A tryptophan on one helix of this Clostridium cell division protein marked the binding site, at the edge of a largely nonpolar surface bordered by charged residues.

Target sequence: MRKLENVIEEMIRISENKDFNNELLNIKNSINLTSPELMRMRWNQVHEIMLDYTTTNNEKPQYDWQYEVISIFSTKSIDELKSIFN

Starting minibinder, 73 residues: MSEEERKRILKLLPLAMIVIGDIGEKYPEVSPEDLEEWLERLVKATFSGGSPKEFIKIARKIRRDLEEILASS

That tryptophan, target W43, lay against the first two of the binder's three helices. Helix 1 ran across target M11, H47 and M50, helix 2 covered the target's N-terminal end, and helix 3 met the stretch from target W65 to F73. All structures here were modeled, and every effect on binding was estimated from them without an experimental test.

The first mutant, E36Q in helix 2 with A59Y in helix 3, came out far behind the starting design in the prediction. Binder E36 had hydrogen-bonded to the backbone of target M1 and rested against K3 and W43, while binder A59 had touched target F73. The mutant could not be placed reliably on the target. Tyrosine may have been too bulky beside F73, but either replacement could have been responsible.

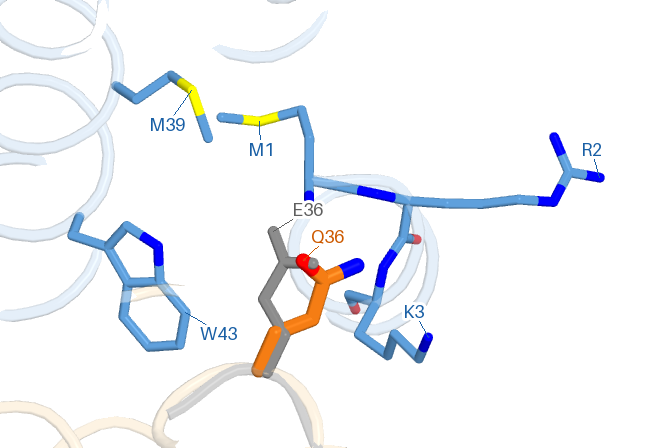
E36Q laid onto the earlier pose near target M1, K3 and W43, with the old side chain gray, the new one orange and target residues blue. Throughout, dashed lines are the polar contacts of just the one model drawn; the discussion ignores those that don't recur across predictions.

L12W, in helix 1, came out ahead in the prediction and became the working design. Like the leucine, the tryptophan lay against target W65, and binder L15 and F55 now joined it there. A fuller nonpolar cluster around W65 plausibly outweighed two losses, the contact of binder P14 with target M50 and the hydrogen bond from binder D22 to target H47.

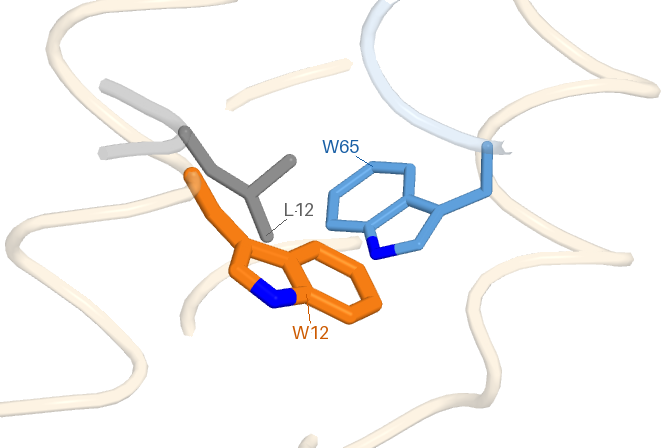
L12W beside target W65.

Together, I18R, G21S and R60K put the next mutant far behind in the prediction, and it was dropped. Binder I18 had nestled against target H47, M50 and L51, G21 had grazed H47, and R60 had formed a salt bridge with target E68. No dependable complex emerged. Burying arginine's charge among nonpolar side chains was a likely cause, though it was not tested alone.

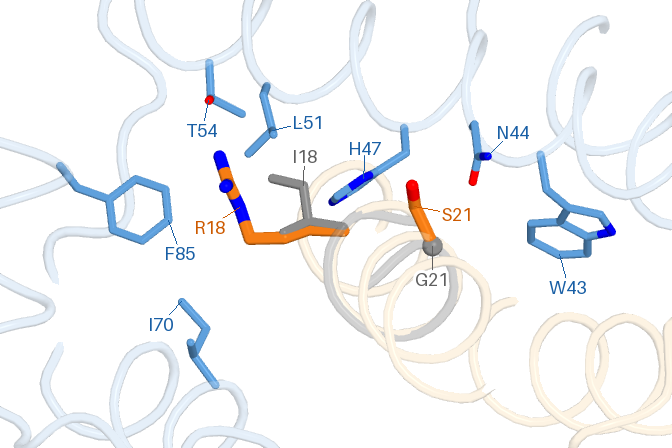
I18R and G21S laid onto the earlier pose near target W43, H47, L51 and T54.

With M17F, in helix 1, the prediction came out level, and the working design stood. The ring kept methionine's contacts with target L4, V46 and M50 and traded W43 for V7, apparently an even exchange of nonpolar surface.

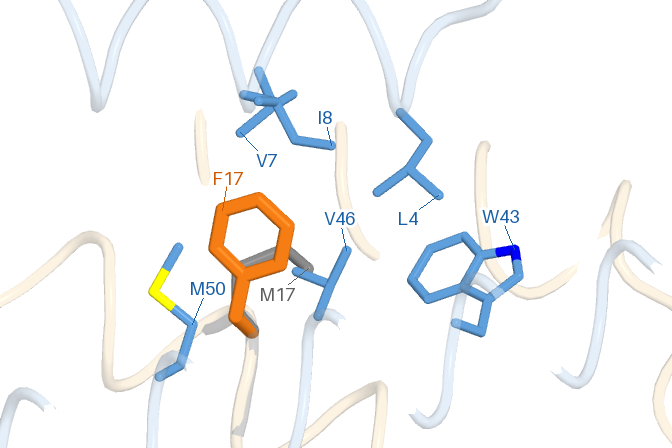
M17F among target L4, V7, W43, V46 and M50.

D22R also finished level in the prediction and was not kept. The aspartate had only brushed target H47 and F73, whereas the arginine leaned on H47. Such tolerance of a charge reversal suggested that this helix 1 side chain contributed little.

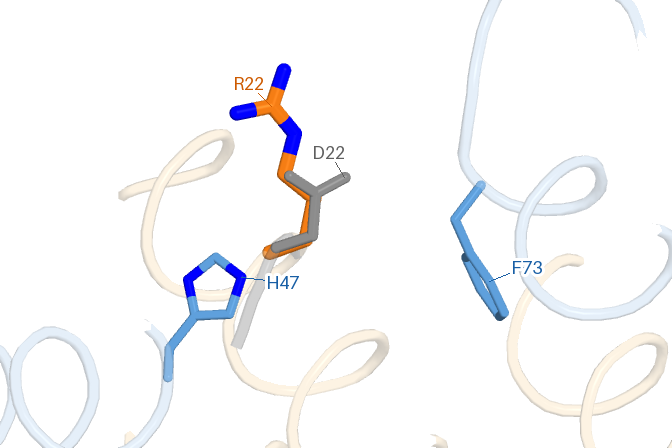
D22R near target H47 and F73.

The M17L mutant came out ahead in the prediction and was carried forward. Leucine kept target M50, gave up L4, W43 and V46, and reached V7 and M11. Nearby, binder P14 regained target M50 and binder L39 picked up target L4. Phenylalanine had also reached V7, so the advantage may have come from the M11 contact and from how the compact, branched side chain let its neighbors settle.

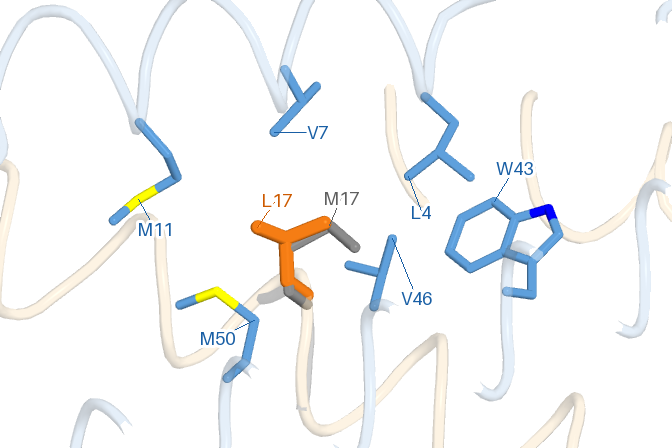
M17L among target V7, M11, W43 and M50.

The prediction placed V19W, in helix 1, far behind the working design. Valine had fitted against target I70 and F73, and the mutant had no trustworthy placement. The space there was probably too tight for an indole ring, so valine stayed.

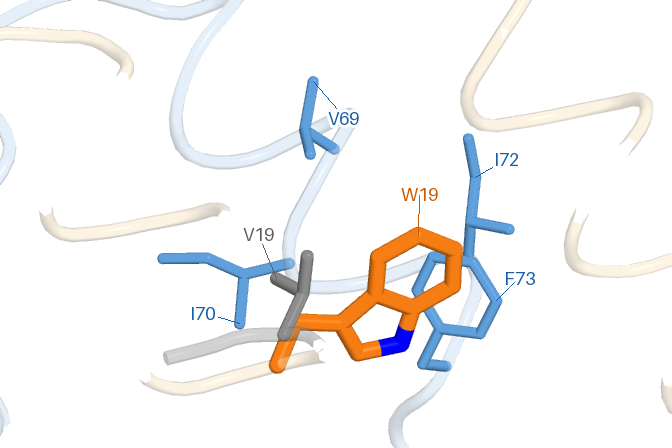
V19W laid onto the earlier pose beside target V69, I70, I72 and F73.

K11N left the prediction about even and was set aside. Asparagine touched target Y63 as lysine had, and the hydrogen bond to target Q66 survived. Because that bond came from the binder's backbone, it presumably did not need the long, charged side chain.

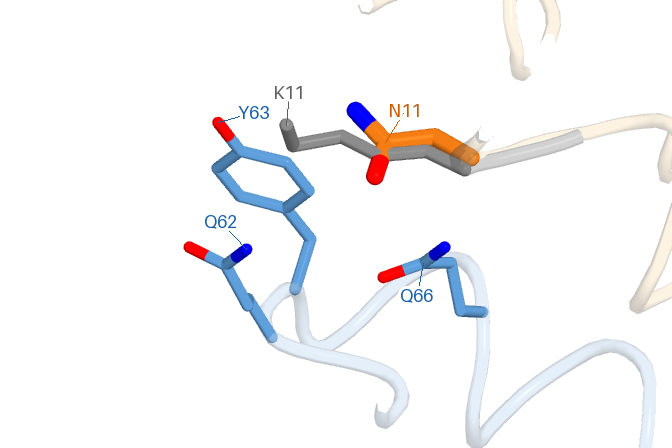
K11N near target Q62, Y63 and Q66.

L15A fell far behind in the prediction and was discarded. From helix 1, the leucine had reached target W65, Q66, V69 and I70, and without it the modeled complex was uncertain. Alanine's methyl group most likely left this mainly hydrophobic patch unfilled.

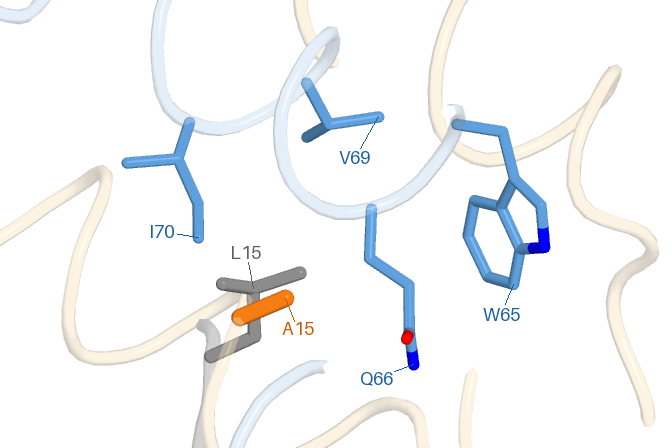
L15A facing target W65, Q66, V69 and I70.

A mutant pairing S48A with R60Y came out ahead in the prediction, and both replacements entered the working design. Binder position 48 made no lasting contact with the target in either form. In helix 3, tyrosine exchanged arginine's salt bridge with target E68 for a hydrogen bond and stayed against I72. A ring tipped with a hydroxyl could suit these mixed neighbors, but alanine might also have steadied helix 2, so the credit could not be assigned.

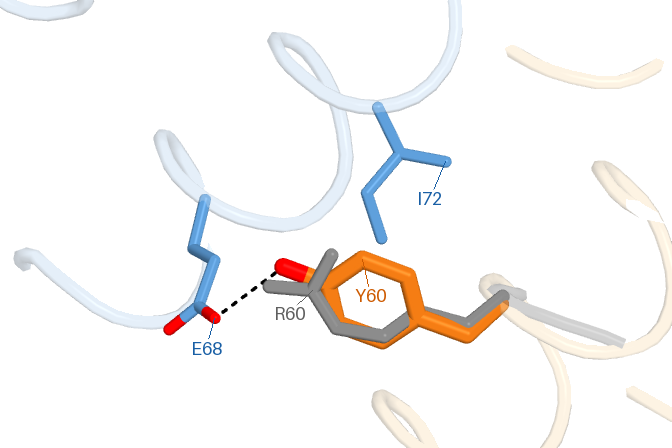
R60Y beside target E68 and I72.

I18N came out far behind in the prediction, so isoleucine remained. Asparagine still touched target M50 but lost L51, T54 and the backbone hydrogen bond to H47, and neighboring binder V19 lost target V69 and I70. New hydrogen bonds formed from binder G21 and D22 to target H47 and from binder K11 to target Q62, but they seemingly could not make up for the lost nonpolar packing.

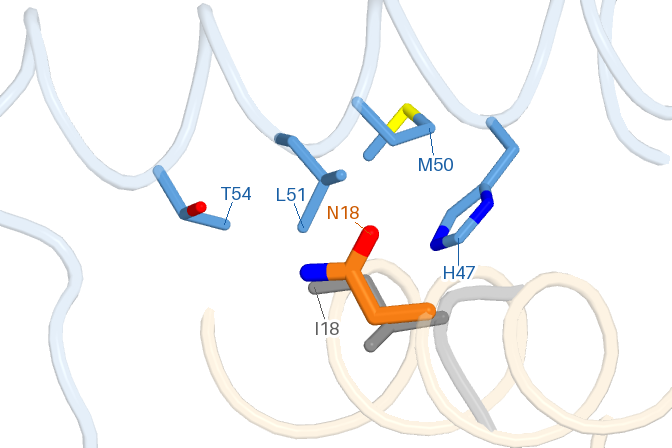
I18N among target H47, M50, L51 and T54.

Combining L35Y, L39V and P52Y left the mutant far behind in the prediction, and none was retained. Both helix 2 leucines had pressed against target W43, with L39 also reaching L4 and V7, while binder P52 had sat on target W65. The replacements thus altered the packing at both tryptophans at once. With no credible arrangement of the complex, their effects could not be separated.

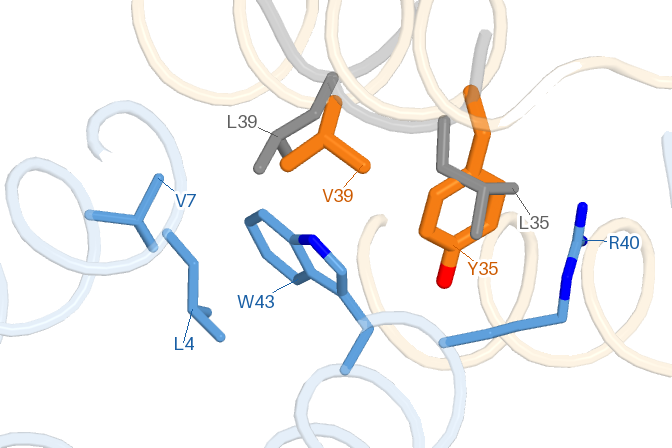
L39V and L35Y near target L4, V7, R40 and W43.

V43L with Y60R came out behind in the prediction, leaving the working design unchanged. Binder position 43 still touched target V7, and the arginine restored the salt bridge to target E68. Elsewhere, binder L17 lost target M11, and binder E36 lost its hydrogen bond to the backbone of target L4. The result fitted a preference for tyrosine at 60, although the larger leucine could equally have shifted helix 2.

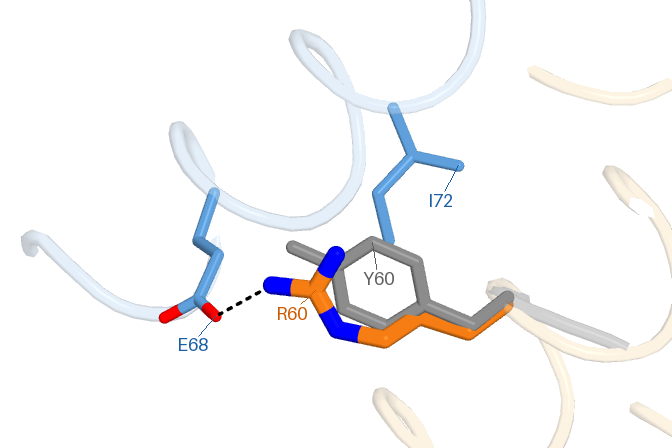
Y60R beside target E68 and I72.

The mutant carrying M1R, R6Q and I23E landed behind in the prediction and was not adopted. Binder R6 had made a salt bridge with target E16 and a hydrogen bond to the backbone of target I14, and glutamine made neither. Binder R1 left target I14 for a salt bridge with E10, while binder E23 put a charge against target F73, where isoleucine had been. Either the lost R6 bonds or the carboxylate beside an aromatic ring could have been costly.

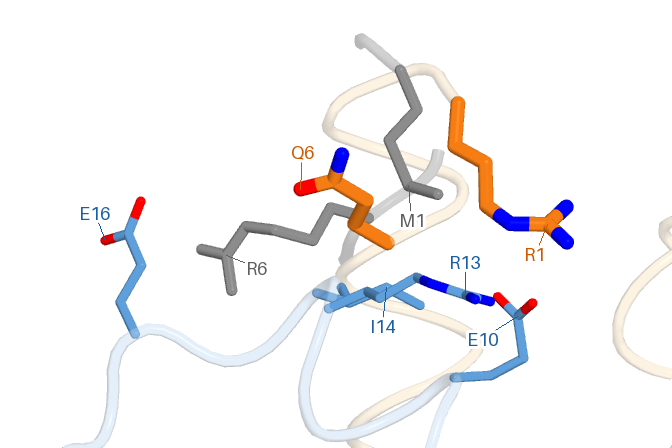
R6Q and M1R near target E10, R13, I14 and E16.

P14I moved ahead in the prediction and joined the working design. Isoleucine kept proline's contacts with target M11 and M50 and added Y53. Binder L10 gained target M11 and S15, while binder K11 shifted from target Y63 and Q66 to Q62. Besides offering more nonpolar surface, the replacement restored a backbone NH, which may have made helix 1 more regular.

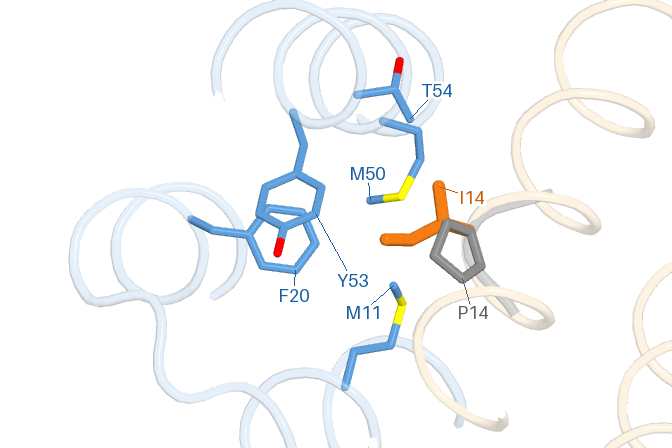
P14I among target M11, F20, M50 and Y53.

V19I, E33D and F55M together came out ahead in the prediction and were kept. Binder I19 held target I70 and F73 but not V69, binder M55 held target W65 and likewise lost V69, and binder D33 gave up a marginal contact with target M39. Binder R8 and K11 gained target Y63 and E59, respectively. These contacts did not clearly explain the gain, and no replacement was tested separately.

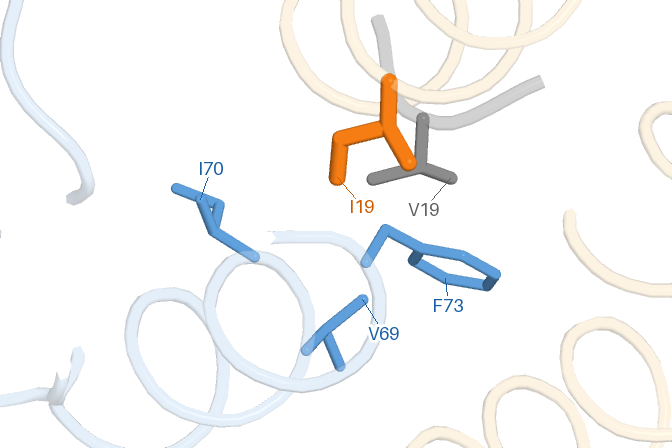
V19I beside target V69, I70 and F73.

That mutant was the best design overall, far ahead of the start in the prediction and with a confidently modeled interface. It carried L12W, P14I, M17L, V19I, E33D, S48A, F55M and R60Y.

Final sequence: MSEEERKRILKWLILALIIIGDIGEKYPEVSPDDLEEWLERLVKATFAGGSPKEMIKIAYKIRRDLEEILASS

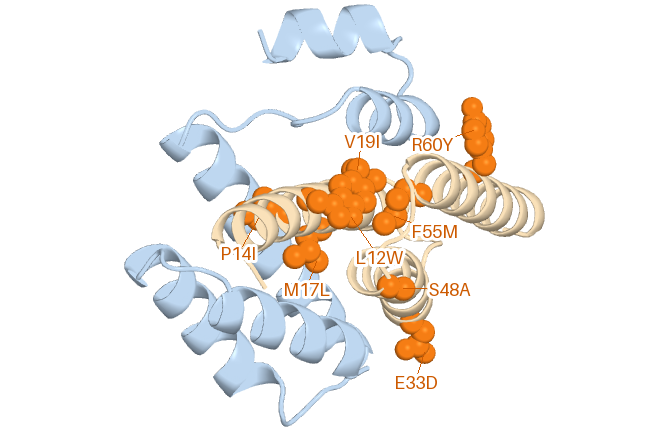
The whole final complex, with the target pale blue, the binder pale orange and side chains that differ from the start as orange spheres.

The predictions favored a binder whose helix 1 presented a closely fitted nonpolar face. Single replacements supported tryptophan at binder position 12 against target W65, isoleucine at 14 and leucine at 17 against target M11 and M50, leucine at 15 against target I70, and isoleucine at 18 against target M50 and L51. Binder position 19 suited a modest branched side chain, valine or isoleucine. Less certain, because they came from combined replacements, were the preferences for leucines at 35 and 39 and glutamate at 36 around target W43, arginine at 6 near target E16, isoleucine at 23 and alanine at 59 on target F73, and tyrosine at 60 on target I72.

Binder positions 11 and 22 tolerated the charge changes tried. The changes to avoid, as modeled, lay in the nonpolar center: shrinking position 15 to alanine, making 18 polar, or crowding 19 with a large ring.